User: A lone histidine sits among the leucines and lysines of a surface site on a carbohydrate sulfotransferase from Archosauria. How does this 79-residue minibinder meet that site?

Target: MVSSSFLVAGGFPDPAEDWLAIQNDRKSTLASVCLKNSLLKLRSKLDSQVASQLFVEHRHKFIYCEVPKVGCSNWKRTIFLLQADLNAEASEIEHDHIHQTSVIKRLVAYPPAMQKQFLNNYTKVMFTRHPFERLVSAYRDKLLHSEPFYSGTVADEIKAMFRKNKNSSGKVSFQEFVNFIVAKPPNSLDIHWKPMFLLCDPCNIHYDILGKYETLRLDSEHVLEAIGAPKSLHFPDLKRYGSEKRTNGDITLEYLRQLNSEQIEKIKKLYQMDFFLFNYTMEYEDYFSLND

Starting binder: MSSSSSELKKEILEEIADEFEAFNNAIELFLRAMARSSSSSSSSSRSSNGENVRSFLRYLKAYAEKMRELAQEFLKIFR

Modelled complex:
Amino acid sequence: MVSSSFLVAGGFPDPAEDWLAIQNDRKSTLASVCLKNSLLKLRSKLDSQVASQLFVEHRHKFIYCEVPKVGCSNWKRTIFLLQADLNAEASEIEHDHIHQTSVIKRLVAYPPAMQKQFLNNYTKVMFTRHPFERLVSAYRDKLLHSEPFYSGTVADEIKAMFRKNKNSSGKVSFQEFVNFIVAKPPNSLDIHWKPMFLLCDPCNIHYDILGKYETLRLDSEHVLEAIGAPKSLHFPDLKRYGSEKRTNGDITLEYLRQLNSEQIEKIKKLYQMDFFLFNYTMEYEDYFSLND
Amino acid sequence: MSSSSSELKKEILEEIADEFEAFNNAIELFLRAMARSSSSSSSSSRSSNGENVRSFLRYLKAYAEKMRELAQEFLKIFR
């Protein structure tokens, strides 16, 4: 599909060549930032935390790095269908089947020699999202919903650190949440707000495709084509949870405006490498205007 | 005893192989970084090329020092 037989009259670019050019630009930017910031490791042994983020699909020889809040639920549904060689729409998979995605093997479950074989021979994919939009999405999903672990244990820890009345009622504010995450070493953070480059280690794993949440359907369709997925298998639309809107630019700005300048500087520092590696702007209002 | 020595030699050789794989990764990243610069003739791309080369040479120096260290460890246990 990338053959030169697709000539476009009138000077319009070939859509397939445009996507490949975008991919090459993403990979070149990432590689340059990796080199300039000394992020390359001197040995290839894979960190088990990173290996635990990688789903392995053997039928199509595909590895997907799980980054929360960048469309991973839909990708888990799609991997389930790919692994089972089903032609059903991923959107038709019930929510209960998503809970069974724990049976999709992660790279960490294999001996190190097999991990190297899969990484060398399988198509490797990761997706990213604007770091501030992802952060707000994670807060809304985990701290504002009644998730037992997050609304209990994590929320109680945050309240204990920052409230005079440690048993006070009410939900954790976004400001308290930000103070909590910037106070911890980045490598110790929960996967829902840990920097994406620490989850997937893109300087030391050669991802074949660098997708973005901002172009999720287009990038995901190209992944499915690249791995030889059945043409009847389509990447599903993102689902809503009840009446709540998905985190978008307006919602993200609403939350960011709750932070003072010191808090903004701290999250810019926390996600600095994500901004550079994946070519996102730290000035979200400028970013939102460009993607409007 | 002899099997213990044989296992240590195997472990060091495997670490050396791991470092070769890491070096191959670094070369691929360097080629990816330079590929954008090759397809573009902008002055920004040429300045970035110089920085990419210097950064890769720093990595290459660190890699050479690591491989020397591993070779020295291997020689200490080789009879």

Advisor: Every structure and outcome here is computed, with no binding measurement behind it. The binder's first helix runs past the target's Arg43, His206 and Ala31, while its second faces the target's Leu35, Lys36 and Leu42.

User: Is the binder improved by Phe30Val?

Advisor: It appears not; predicted binding worsens. The binder's Phe30, in the first helix, rests against the target's Leu35, and the mutant has no reliable placement. Valine may be too short to cover that leucine.

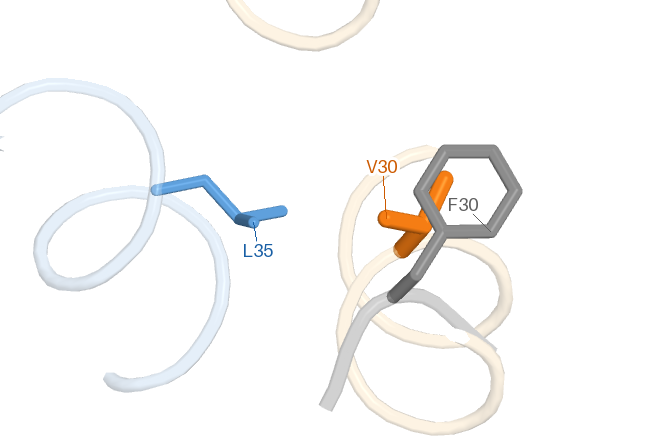
Phe30Val is shown with the old side chain in gray, the new one in orange and the target's Leu35 in blue. Dashes in these pictures mark polar contacts in a single prediction; a bond that most other predictions lack is treated as absent in the text.

User: Consider Ala26Gly/Phe30Arg. Does it raise, lower or preserve binding?

Advisor: It lowers predicted binding sharply. The binder's Ala26 grazes the target's Leu40 and Phe30 meets its Leu35, but the mutant's position is uncertain. Glycine may loosen the helix, and arginine brings charge to a nonpolar patch; either could be responsible.

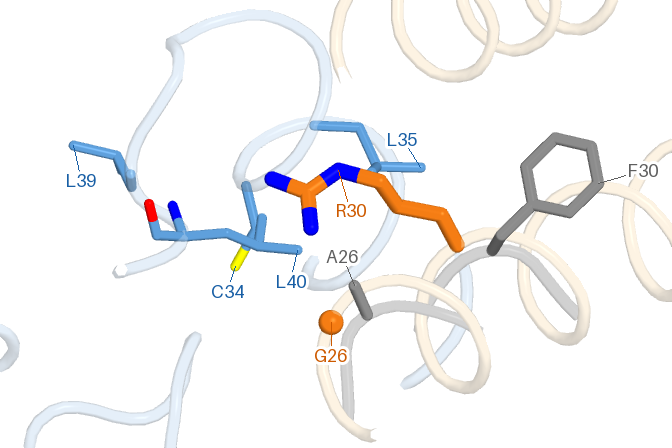
Ala26Gly/Phe30Arg is overlaid on the earlier pose, near the target's Leu35 and Leu40.

User: Hypothetically, would Leu29Pro make binding worse or better?

Advisor: Far worse, by prediction. The binder's Leu29 nestles among the target's Ala31, Leu40, Cys203 and His206. With proline, no convincing complex forms, probably because it both distorts the first helix and fills less of that space.

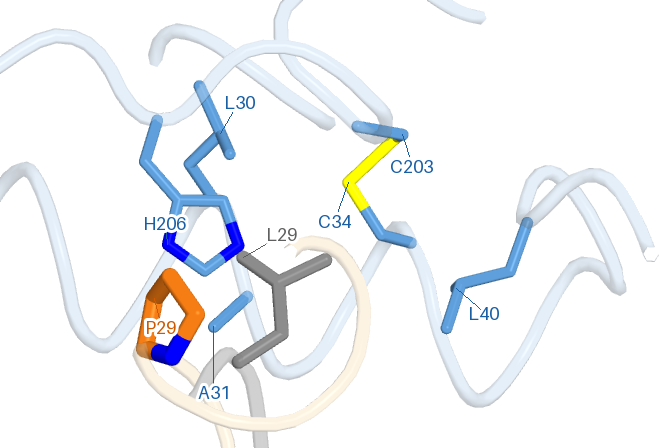
Leu29Pro is laid onto the earlier pose among the target's Ala31, Leu40, Cys203 and His206.

User: Describe what Phe56Lys does to predicted affinity.

Advisor: Predicted affinity falls steeply. The binder's Phe56 leans on the target's Leu35 from the second helix, and the mutant finds no dependable fit. Lysine is likely a poor partner for leucine, particularly with the target's Lys36 nearby.

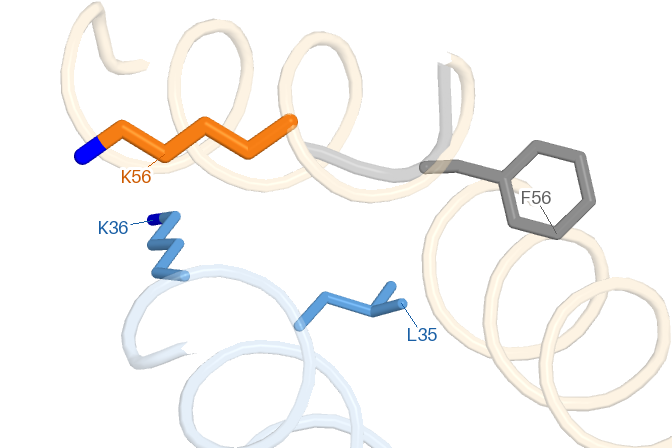
Phe56Lys is overlaid on the earlier pose beside the target's Leu35 and Lys36.

User: Does the Phe56Glu mutant bind worse than the best design so far?

Advisor: Yes, it is predicted to bind far worse, again without a clear placement. Since both charges fail here, the likelier cause is the loss of nonpolar bulk beside the target's Leu35.

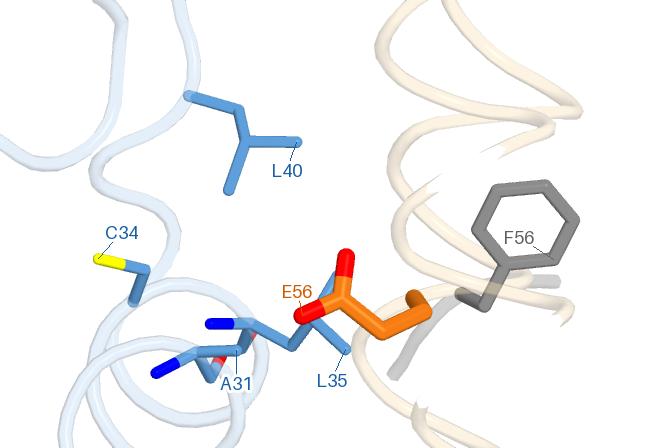
Phe56Glu is laid onto the earlier pose near the target's Leu35 and Leu40.

User: Does Ser48Trp/Glu51Gln hurt binding?

Advisor: Yes, it hurts predicted binding. In the binder's second helix, Ser48 hydrogen-bonds to the target's Lys36 and Glu51 forms a salt bridge with it. The mutant cannot be placed with confidence, perhaps owing to added bulk, lost negative charge or both.

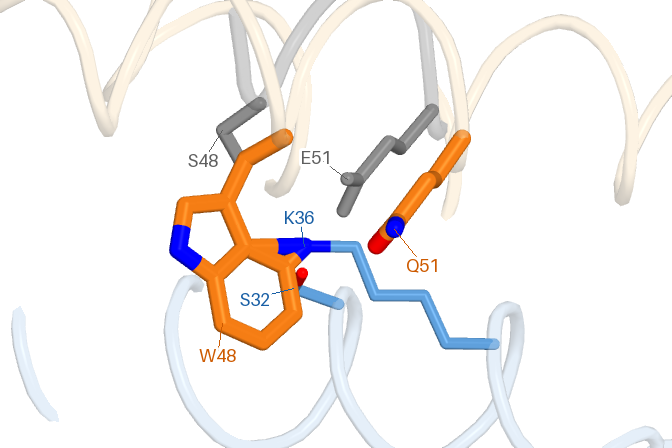
Ser48Trp/Glu51Gln appears with the target's Ser32 and Lys36.

User: Is the binder improved by Ala33Lys?

Advisor: It appears not; computed binding worsens greatly. The binder's Ala33 fits against the target's Ala31 and Ser32, where the helices approach closely. Lysine probably has no room there, and the mutant lacks a settled position.

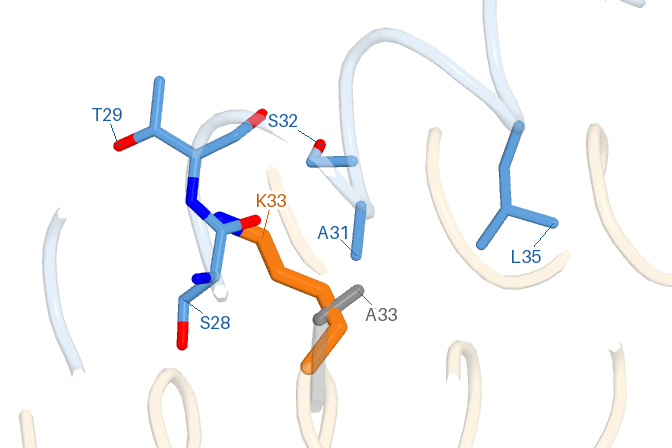
Ala33Lys is overlaid on the earlier pose against the target's Ala31 and Ser32.

User: Consider Leu31Ile/Ser48Asp. Does it raise, lower or preserve binding?

Advisor: It raises predicted binding, and this mutant replaces the start as the best design so far. The binder's position 48 trades a hydrogen bond to the target's Lys36 for a salt bridge, while its position 31 has no lasting target contact either way. Charge pairing is a plausible explanation, though neither change is tested alone.

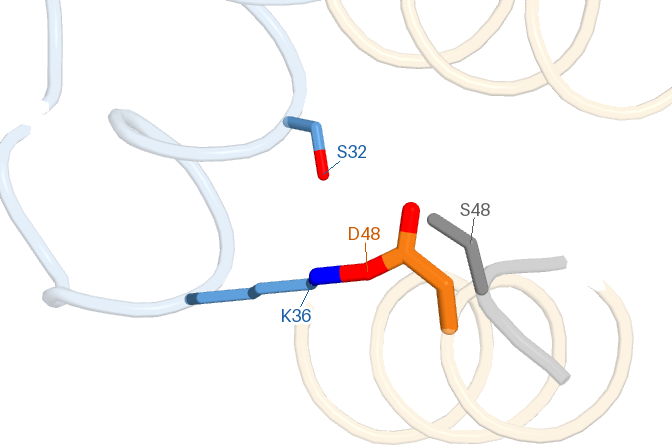
Ser48Asp appears beside the target's Ser32 and Lys36.

User: Would Glu19Ser make binding worse or better?

Advisor: Better, by prediction, so it is carried forward. The binder's Glu19, in the first helix, lies against the target's Leu42 and Arg43, which serine only brushes. Arg43 switches its salt bridge from the binder's Glu15 to Asp18, and the binder's Phe56 regains contact with the target's Leu35. A smaller side chain may let its neighbours settle more favorably.

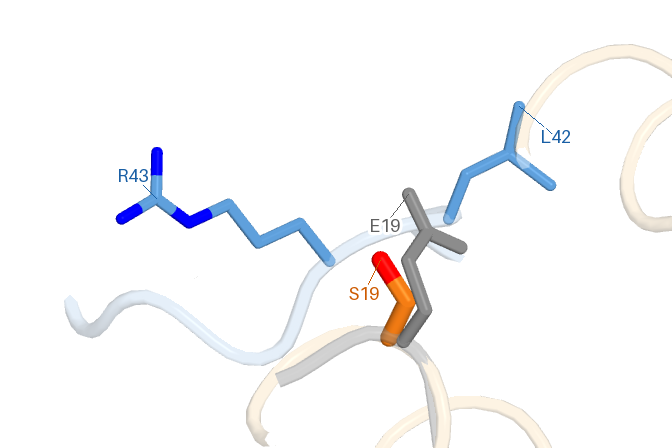
Glu19Ser is shown with the target's Leu42 and Arg43.

User: Describe the effect of Glu15Asp/Ala62Gly on predicted affinity.

Advisor: Predicted affinity falls. The binder's Glu15 touches the target's Arg43, and aspartate forms salt bridges to both Arg43 and Lys45. However, the binder's Asp18 loses Arg43, its Leu29 leaves the target's Cys203, and Gly62 scarcely reaches the target's Leu42, which alanine rests on. These losses may outweigh the new bridges.

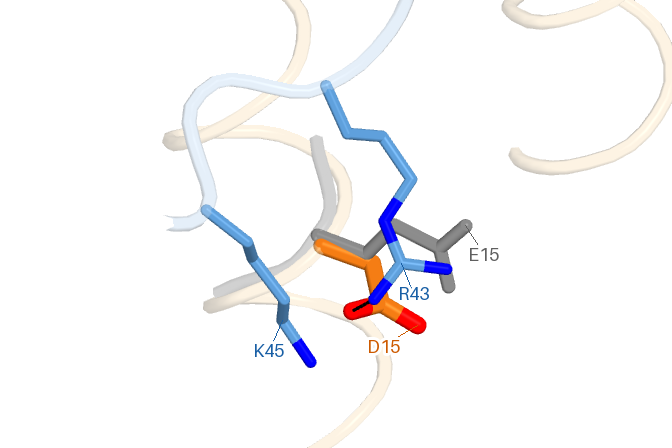
Glu15Asp appears with the target's Arg43 and Lys45.

User: Is the Asp18Tyr mutant a worse binder than the best design so far?

Advisor: No, it is expected to bind about the same, and it is not kept. Tyrosine gives up aspartate's salt bridges to the target's Arg43 and Lys116, lies against Arg43 and Lys45, and retains the backbone hydrogen bond to Ser44. The binder's Glu15 pairs with Arg43 instead, which may compensate.

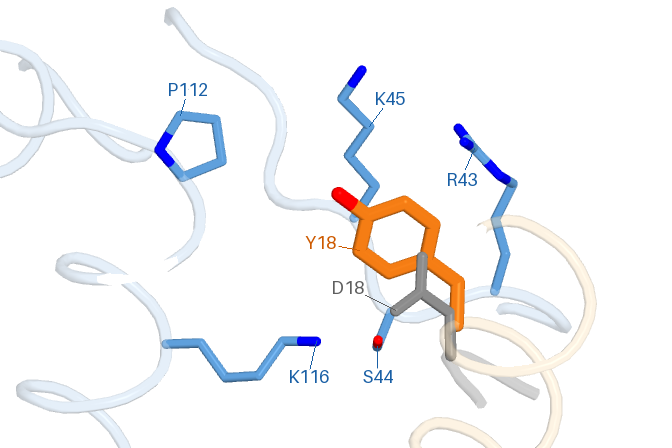
Asp18Tyr is shown among the target's Arg43, Ser44, Lys45 and Lys116.

User: Does Arg32Leu hurt binding?

Advisor: No, predicted binding is essentially unchanged, and arginine stays. The binder's Arg32 touches the target's Lys27 despite their like charges, and its backbone hydrogen-bonds to the target's Ser28. Leucine only skims Ser28 and nearby Ala31, so relief from repulsion may offset the lost contact.

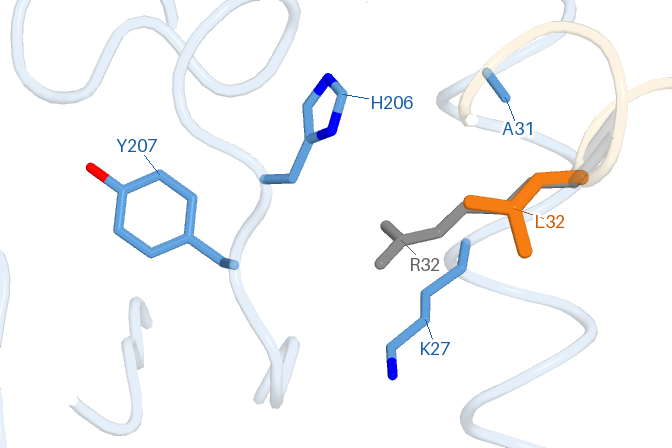
Arg32Leu appears near the target's Lys27, Ala31 and His206.

User: Is the binder improved by Glu51Arg/Asn52Asp?

Advisor: It appears not; modelled binding worsens. The binder's Asp52 keeps asparagine's hydrogen bond to the target's Ser32 and adds a salt bridge to Lys36. But the binder's Arg51 replaces glutamate's bridge to that lysine with a like charge, which probably costs more than the aspartate gains.

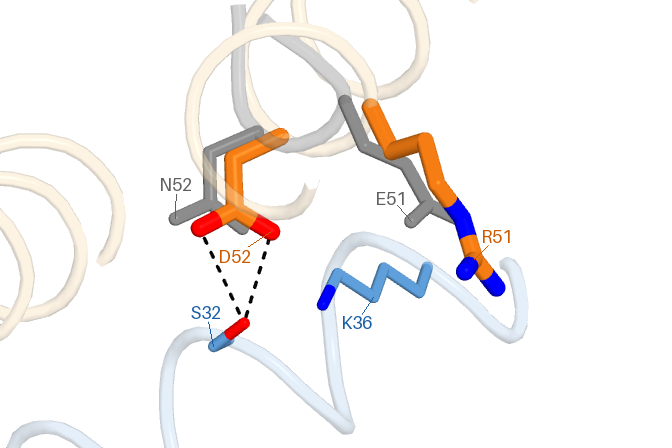
Glu51Arg/Asn52Asp is shown with the target's Ser32 and Lys36.

User: Consider Ala35Asn. Does it raise, lower or preserve binding?

Advisor: It lowers predicted binding greatly, leaving no trustworthy arrangement of the complex. The binder's Ala35, in the first helix, only grazes the target's Ser28, so the contacts do not explain a loss this large.

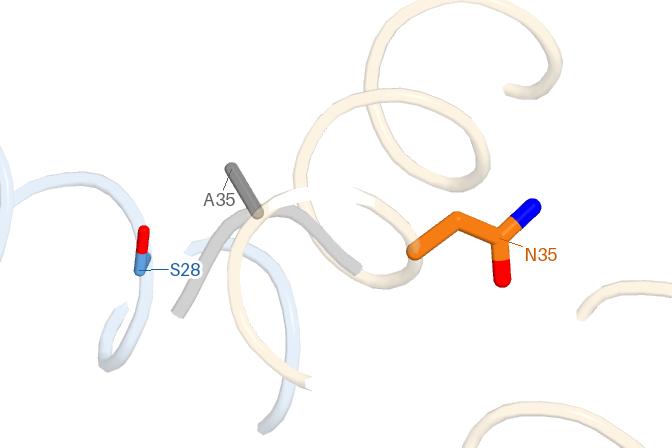
Ala35Asn is laid onto the earlier pose beside the target's Ser28.

User: Hypothetically, would Glu28Asp/Arg36Glu make binding worse or better?

Advisor: Far worse, the prediction says. The binder's Glu28 hydrogen-bonds to the target's His206, whereas the shorter aspartate merely touches it. The binder's Arg36 rests on the target's Ser28 and hydrogen-bonds to Thr29, while glutamate holds neither. The binder's Asn25 also loses its hydrogen bond to His206. The first helix seems to loosen its grip, though the two changes cannot be separated.

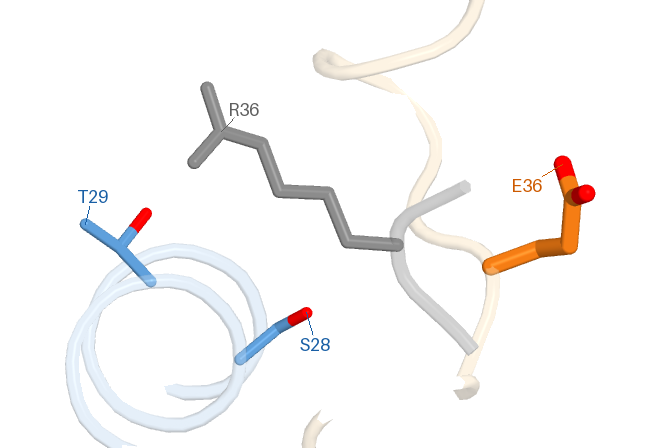
Arg36Glu appears with the target's Ser28 and Thr29.

User: Describe how predicted affinity responds to Asn25Trp.

Advisor: Predicted affinity rises, making this mutant the best design so far. The binder's Asn25 touches the target's His206 and hydrogen-bonds to it through the backbone. Tryptophan also lies against His206 and hydrogen-bonds to the backbone of the target's Cys203. Its broad ring and donor nitrogen may suit this loop, even though the binder's Glu28 loses His206 and its Leu29 loses Cys203.

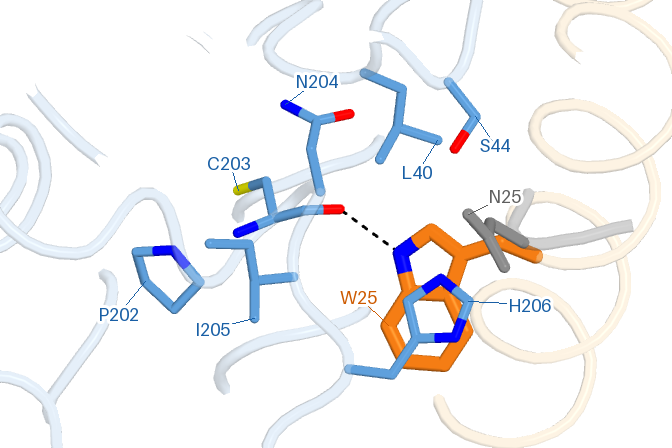
Asn25Trp is shown among the target's Leu40, Cys203, Asn204 and His206.

User: Does Arg46Pro leave the binder worse than the best design so far?

Advisor: No, predicted binding is about the same, and the change is not adopted. Neither residue at this position in the binder's second helix keeps contact with the target, which may be why proline is tolerated.

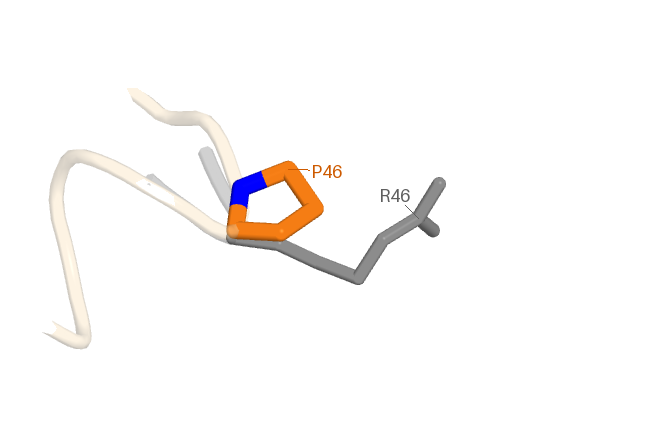
Arg46Pro is shown with no target residue close enough to draw.

User: Which design is best overall?

Advisor: The one carrying Glu19Ser/Asn25Trp/Leu31Ile/Ser48Asp. It is predicted to bind far better than the start, with a confidently modelled interface.

Final binder: MSSSSSELKKEILEEIADSFEAFNWAIELFIRAMARSSSSSSSSSRSDNGENVRSFLRYLKAYAEKMRELAQEFLKIFR

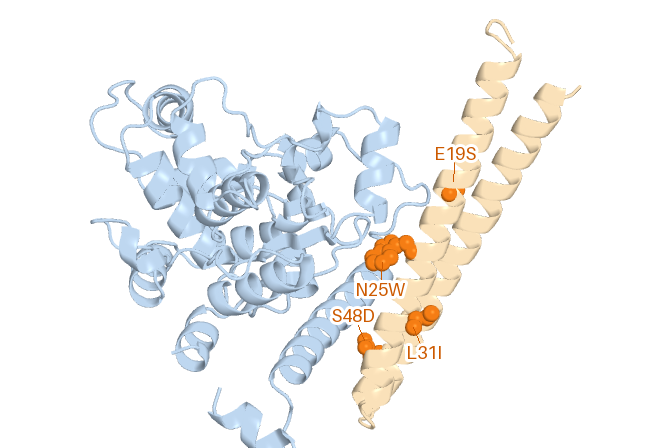
The whole complex shows the target in pale blue, the binder in pale orange and the side chains that differ from the start as orange spheres.

User: What does this target want from a binder?

Advisor: The predictions favor a nonpolar centre, with the binder's Leu29 against the target's Ala31 and Leu40, and its Phe30 on Leu35. They also favor phenylalanine over either charge at binder position 56, although its direct contact comes and goes. Alanine is preferred at binder positions 33 and 35. The binder's Tyr59 and Ala62 cover the target's Leu42, but neither is tested alone.

Around that centre, they favor tryptophan at binder position 25 for the target's Cys203 and His206, and acidic residues at binder positions 48 and 51 for its Lys36. A small serine suits binder position 19, beside the binder's Glu15 and Asp18, which pair with the target's Arg43. Binder positions 18, 32 and 46 each tolerate a very different side chain.

The predictions argue against charge or proline in the centre, shrinking the binder's Phe30, and crowding its alanines. On the less certain evidence of paired changes, they also discourage positive charge facing the target's Lys36, glycine in place of helical alanines, and giving up the binder's Glu28 and Arg36 together.